Mutating a minibinder against a phage lysozyme

The target was lysozyme from an uncultured Caudovirales phage: MSDWLDLAIPLVASFEGCQKKRDGLVYPYLDTLAKPPVWTRGYGRTYGITEGSPGITPDEARRELGAGLSAYAVKCLKLAPALATRPECLAAVVSWSWNCGIGALRVSRLRTAINGEKWETAQTLLKKPRTAGGVEYLGLVRRREAEAALFERGIKNG

The starting binder, 93 residues long, was: MNLKDFMSDEELEDFEEIVEIQFKNIEEMVEELKKEGKSKSKEELKKEVKKMYKRYGRQLKIVLKATGHSMAIEIAFELLKKLLKKDLKEISQ

The two are predicted to dock like this:
Amino acid sequence: MSDWLDLAIPLVASFEGCQKKRDGLVYPYLDTLAKPPVWTRGYGRTYGITEGSPGITPDEARRELGAGLSAYAVKCLKLAPALATRPECLAAVVSWSWNCGIGALRVSRLRTAINGEKWETAQTLLKKPRTAGGVEYLGLVRRREAEAALFERGIKNG
Amino acid sequence: MNLKDFMSDEELEDFEEIVEIQFKNIEEMVEELKKEGKSKSKEELKKEVKKMYKRYGRQLKIVLKATGHSMAIEIAFELLKKLLKKDLKEISQ
């Protein structure tokens, strides 16, 4: 299980960014793109975060990311147990679900393909462009490609 | 063994949700096998379903261990056996 986490943290951190750094600490900010707006800290943590939440070090932010990704991995494994023996695939799907939401995985053809061990089909589905507000973004395309490349390693290594 | 004696209400709800998800996954996989096996004999389809259940059981065991539900593995396998019997009976009809 920890093998997947060592892969997932750098992948997610490279795309999520770590906002509101000041004097070597990471502070809460209000994410106004969320509806409703939500207080956020570090690499997208919202649970338990308020305006008054303390600043944390970058290392603490990465550890919080690891804890959050671990919780997401549990959700992903419940939906798609075939990921349990393929750490690269698990890491890729956790990154995808972190970005798209666990609900998106739950209703997706991606989940169905993984459960049926249709691995090449799953990789193709994972690569699909991601839009925001109906607009395709190069940052999302690049993220999907990175996730798909990691997923491919799990196909070859499994 | 009664899992309520060993679990908080929250832990029991989590386990019940896991069971429901697995039933849905199995239902989907069996339906996919039936679609792919329209030209197969009933006996060939039954063999494929048994194979899928064996694979899924191994994967589920790993997940239950990894998620802190090791005590539920035997119960999960008994449920898988019952589901397998039901699916095989339905294919025979």

All structures and binding effects here were computed, not measured, and they may be mistaken.

1. The first variant carried Ile18Leu and Glu28Arg, and by the model it was far less likely to bind than its parent, the starting binder. In the parent's first helix, Ile18 had rested against the target's Lys78, and Glu28 had formed a salt bridge with the target's Arg111. The variant could not be placed reliably. Arginine facing arginine may have caused repulsion, but the leucine could also have contributed. Both mutations were dropped.

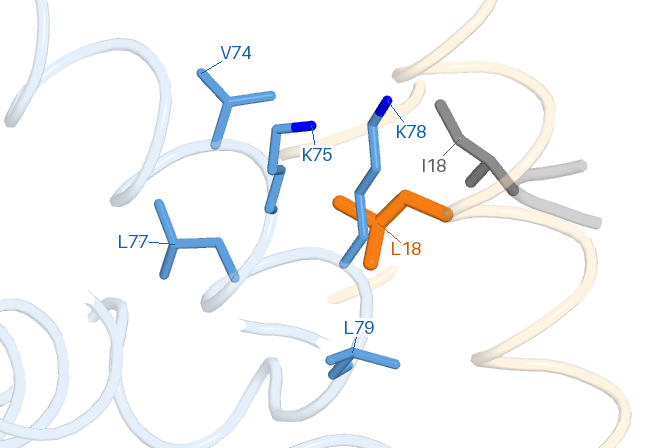
Ile18Leu is overlaid on the parent's pose, with the old side chain gray, the new one orange, and target residues including Lys78 and Leu79 blue. In every panel, a dashed line is a polar contact in that particular model; some don't hold up in repeat predictions, and the text doesn't count them.

2. Glu27Asp, alone, made the design more likely to bind, by the model. This first-helix side chain became shorter and kept its charge, and neither form touched the target consistently. Nearby, the binder's Glu28 gained a hydrogen bond to target Thr112, while the binder's Lys24 came close to the similarly charged target Arg111. Any benefit was presumably indirect. This variant became the parent.

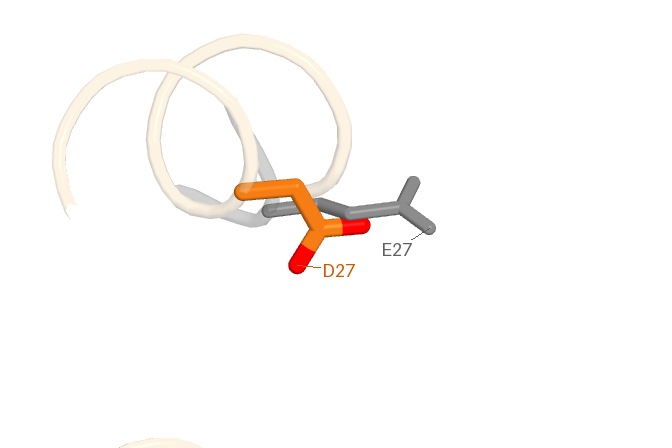
Glu27Asp is shown, with no target residue near enough to draw.

3. Next came Met29Asn with Val63Thr, which the model judged far less likely to bind. Met29 had lain against target Asn115, and Val63, in the second helix, against target Leu77 and Pro81. No dependable complex emerged. Both mutations put polar groups where nonpolar side chains had been packing, a plausible cost, though their effects could not be separated. The parent was kept.

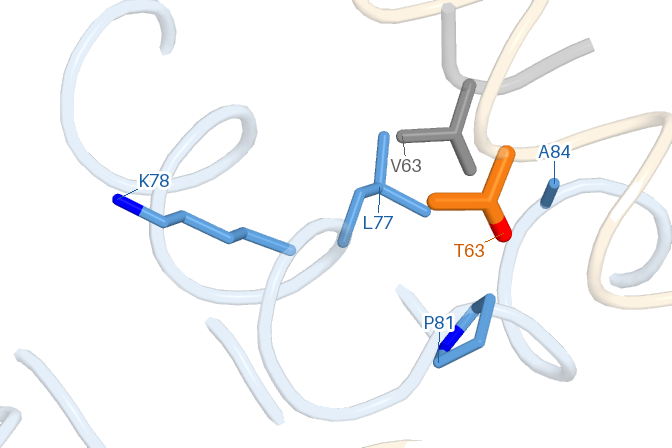
Val63Thr appears with target Leu77, Lys78, Pro81 and Ala84.

4. With Lys24Gln and Asn25Ile, both in the first helix, binding became far less likely in the model, and the pair was discarded. Glutamine removed a positive charge near target Arg111, which might seem helpful. Asn25, however, had hydrogen bonded to the target's Arg111, Asn115 and Leu79 backbone, which an isoleucine side chain cannot do. That loss was a reasonable suspect, but the variant's position was too uncertain to confirm it.

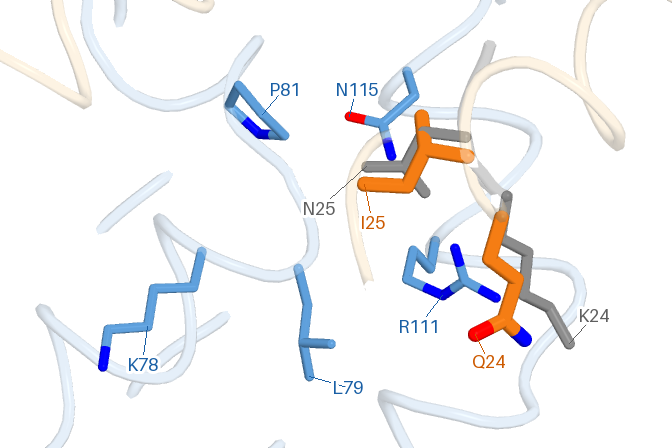
Asn25Ile and Lys24Gln are shown with target residues including Leu79, Arg111 and Asn115.

5. Asp14Asn together with Ile21Leu gave a variant far less likely to bind, by the model. Along the first helix, Asp14 had formed a salt bridge with target Lys78, and Ile21 had leaned on target Leu79. The model found no convincing arrangement afterward. Conservative as they looked, one mutation removed a charge and the other moved a branch point, and either might have mattered. Neither was retained.

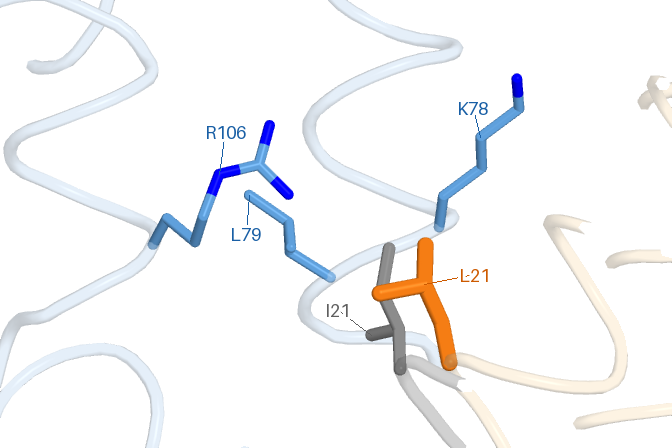
Ile21Leu is drawn beside target Lys78, Leu79 and Arg106.

6. The single mutation Lys24Trp left the design far less likely to bind, according to the model. It removed the like-charge pairing with target Arg111, yet the binder no longer had a clear placement. Perhaps the bulky indole ring fitted poorly at this part of the interface, outweighing any electrostatic relief. Lys24 stayed.

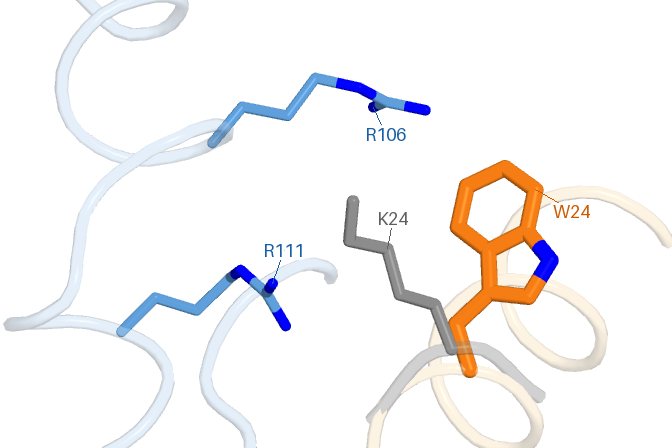
Lys24Trp is shown with target Arg106 and Arg111.

7. Ile18Asp was then paired with Asn25Trp, and the model rated binding far less likely. Aspartate took away the nonpolar surface that had met target Lys78. Tryptophan replaced the small amide that had bonded to the target's Leu79 backbone, Arg111 and Asn115. Lost packing, lost hydrogen bonds and crowding were all possible, with no trustworthy structure to decide among them. The parent remained.

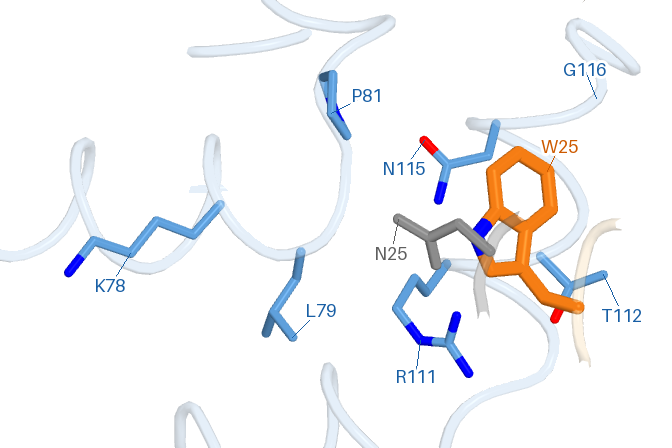
Asn25Trp is overlaid on the parent's pose among target residues including Leu79, Pro81, Arg111 and Asn115.

8. Thr67Trp, in the second helix, was far less likely to bind than the parent, by the model. Threonine had sat against the target's Val74 and Lys78, whereas the tryptophan variant found no settled position. The large, rigid ring may have needed more room than this spot offered. It was not carried forward.

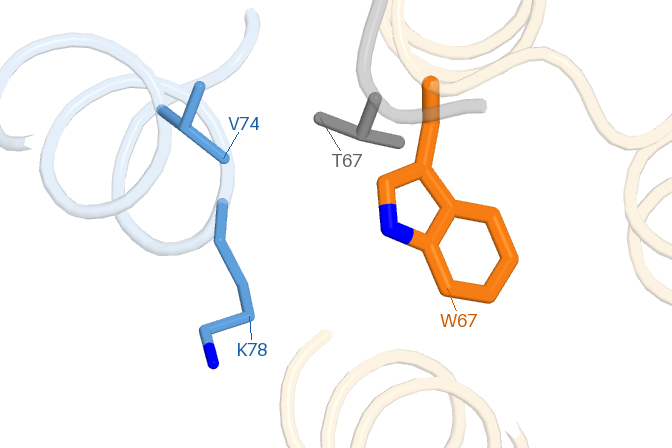
Thr67Trp appears next to target Val74 and Lys78.

9. For Arg58Met plus Leu60Ile, also in the second helix, the model made binding far less likely. Arg58 had made no lasting contact with the target, and Leu60 had only grazed target Pro81. The variant could not be positioned with any certainty, and those sparse contacts did not explain why. Both mutations were set aside.

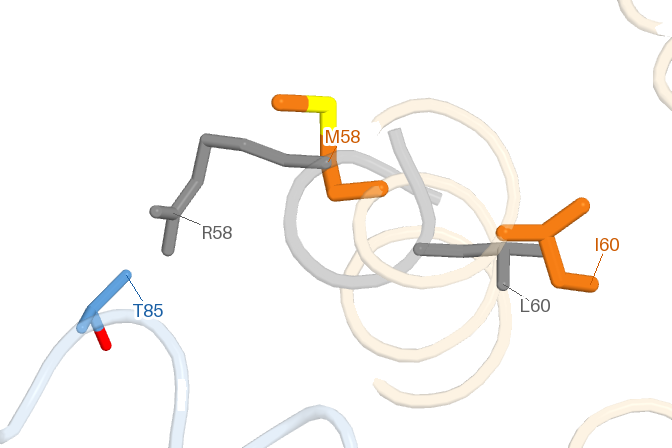
Arg58Met and Leu60Ile are overlaid on the parent's pose, with target Thr85.

10. Combining Glu28Asp and Glu36Ile produced a design that was far less likely to bind, by the model. In the first helix, Glu28 had made a salt bridge to target Arg111 and a hydrogen bond to target Thr112, and Glu36 had paired with target Lys118. Shortening one acid and removing the other may have disturbed this polar stretch, though no reliable complex was available to show it. The parent was unchanged.

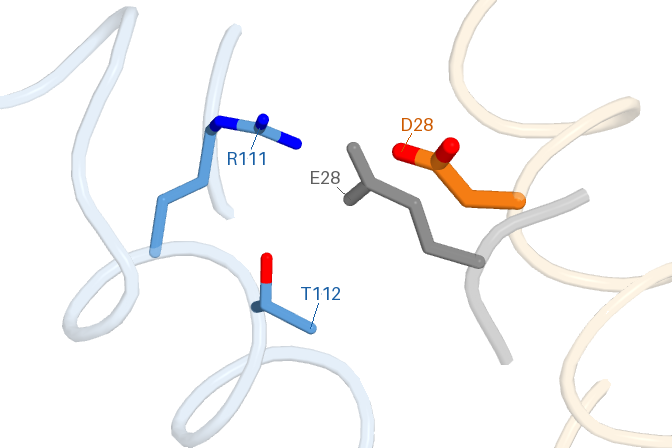
Glu28Asp is overlaid on the parent's pose beside target Arg111 and Thr112.

11. Glu28Ser arrived with Ala66Phe, and the model found this variant far more likely to bind. Ser28 gave up the links to target Arg111 and Thr112. In the second helix, where Ala66 had made no regular contact, Phe66 lay against the target's Met1, Ala73, Val74 and Leu77. The binder also shifted: its Ile21 left target Leu79 and its Gln22 left the target Lys78 backbone, both settling against target Pro81. Its Asn25 now packed against target Asn115, and its Lys24 was no longer close to target Arg111. Covering a hydrophobic patch with an aromatic ring seemed a likely source of the gain, but neither mutation was tested alone. The salt bridge from position 28 was evidently dispensable in this setting. This variant became the parent.

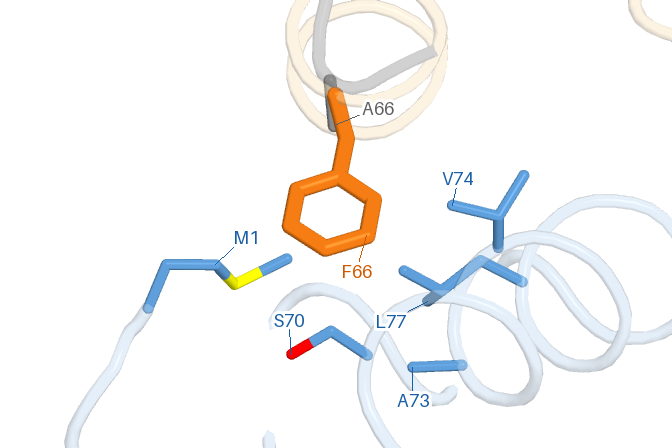
Ala66Phe is shown with target Met1, Ser70, Ala73, Val74 and Leu77.

12. On that new parent, Met52Leu made binding far less likely, by the model. Neither methionine nor leucine at this second-helix position engaged the target steadily, so the contacts offered no explanation. A branched side chain might have altered the binder's own packing. Met52 was kept.

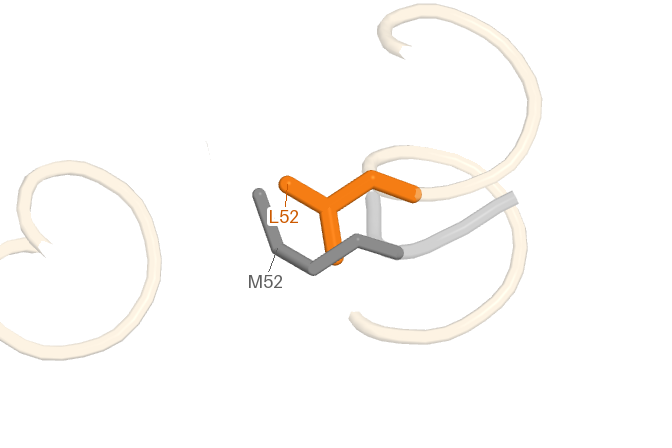
Met52Leu is shown without target residues, as none lay close enough.

13. A variant bearing Leu12Glu and Gly37Ala came out far less likely to bind in the model. Both positions were in the first helix, and neither had been in sustained contact with the target. The binder's placement became uncertain, possibly through an effect on its own fold, since the contacts gave no reason. Neither mutation went forward.

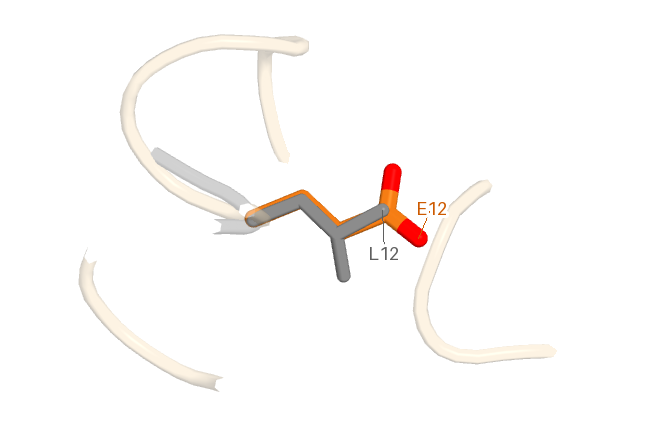
Leu12Glu is overlaid on the parent's pose, with no target residue within drawing range.

14. Tyr56Lys and Thr67Met, both in the second helix, left the design about as likely to bind as the parent, by the model. Tyr56 had hydrogen bonded to the target's Asn115 backbone and rested against its Glu117. Lys56 kept that hydrogen bond and formed a salt bridge with Glu117, which the binder's Met29 now also touched. Met67 met target Lys78, as threonine had. The mutations may each have been neutral, or may have offset one another. The parent was retained.

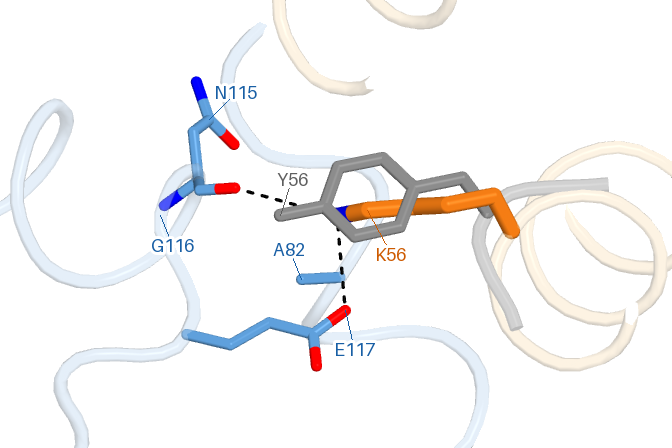
Tyr56Lys is drawn with target Ala82, Asn115, Gly116 and Glu117.

15. After Asp9Glu and Glu36Ala, the model considered binding far less likely. In the parent's first helix, Asp9 had lacked a steady partner, and Glu36 by now only brushed target Lys118. No well-defined complex was obtained. Both variants that removed Glu36 had fared badly, but each carried another mutation, and so faint a contact hardly explained this result. The pair was dropped.

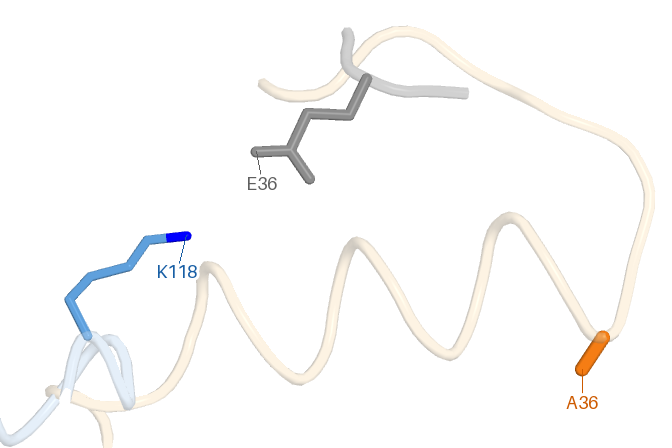
Glu36Ala is overlaid on the parent's pose near target Lys118.

16. Tyr56Lys returned alongside Lys85Glu, and this design was more likely to bind, by the model. Lys56 again kept the bond to the target's Asn115 backbone and replaced tyrosine's packing against target Glu117 with a salt bridge. The binder's Met29 again reached that glutamate. Position 85, in the binder's third helix, had no persistent target contact before or after. Since the same new contacts had brought no net gain in variant 14, the salt bridge could not take sole credit; the charge reversal at 85, or keeping Thr67, may have mattered. Both mutations were kept.

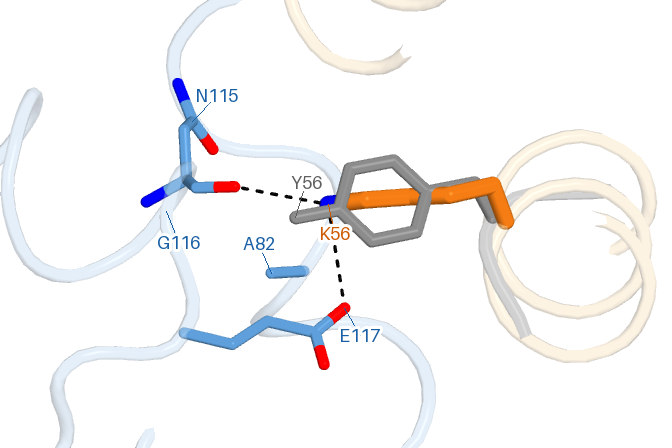
Tyr56Lys appears alongside target Ala82, Asn115, Gly116 and Glu117.

The best design was variant 16, carrying Glu27Asp, Glu28Ser, Tyr56Lys, Ala66Phe and Lys85Glu. By the model, it was far more likely to bind than the starting binder, and its interface was predicted with confidence.

Its sequence was: MNLKDFMSDEELEDFEEIVEIQFKNIDSMVEELKKEGKSKSKEELKKEVKKMYKRKGRQLKIVLKFTGHSMAIEIAFELLKKLLEKDLKEISQ

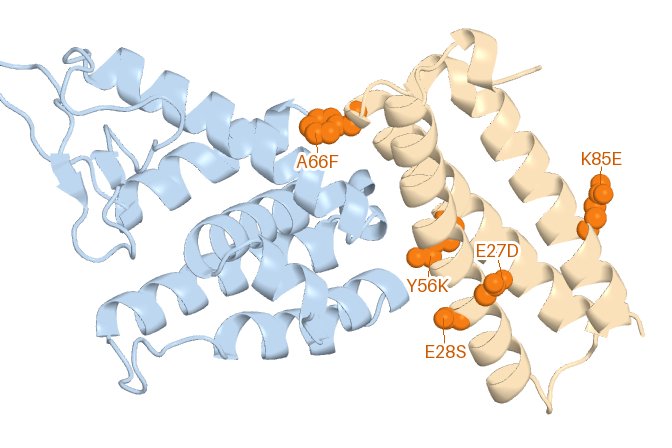
The whole final complex is shown with the target pale blue, the binder pale orange, and side chains that differ from the start as orange spheres.

What did this target want from a binder? The predictions favored nonpolar side chains along the binder's second helix: an aromatic Phe66 over target Met1, Ala73, Val74 and Leu77, Val63 against target Leu77 and Pro81, and Ile62 against target Met1 and Ala84. The binder's Ile21, Gln22 and Gln59 gathered around target Pro81, while its Ile18 and Thr67 rested against target Lys78.

Around that center, the favored design offered complementary charges: binder Asp14 for target Lys78, binder Glu32 for target Lys118, and binder Arg55 and Lys56 for target Glu117. The binder's small amide Asn25 and flexible Met29 lay along the target's Asn115 to Glu117 stretch. A salt bridge to target Arg111 was not required.

The clearest things to avoid, each tested alone, were tryptophan at binder position 24 or 67 and leucine at 52. Paired mutations argued more tentatively against replacing Ile18, Asn25 or Glu36, or making Met29 and Val63 polar. Overall, the predictions favored covering the hydrophobic patch, matching the charges around it, and treating even mild changes away from the interface with caution.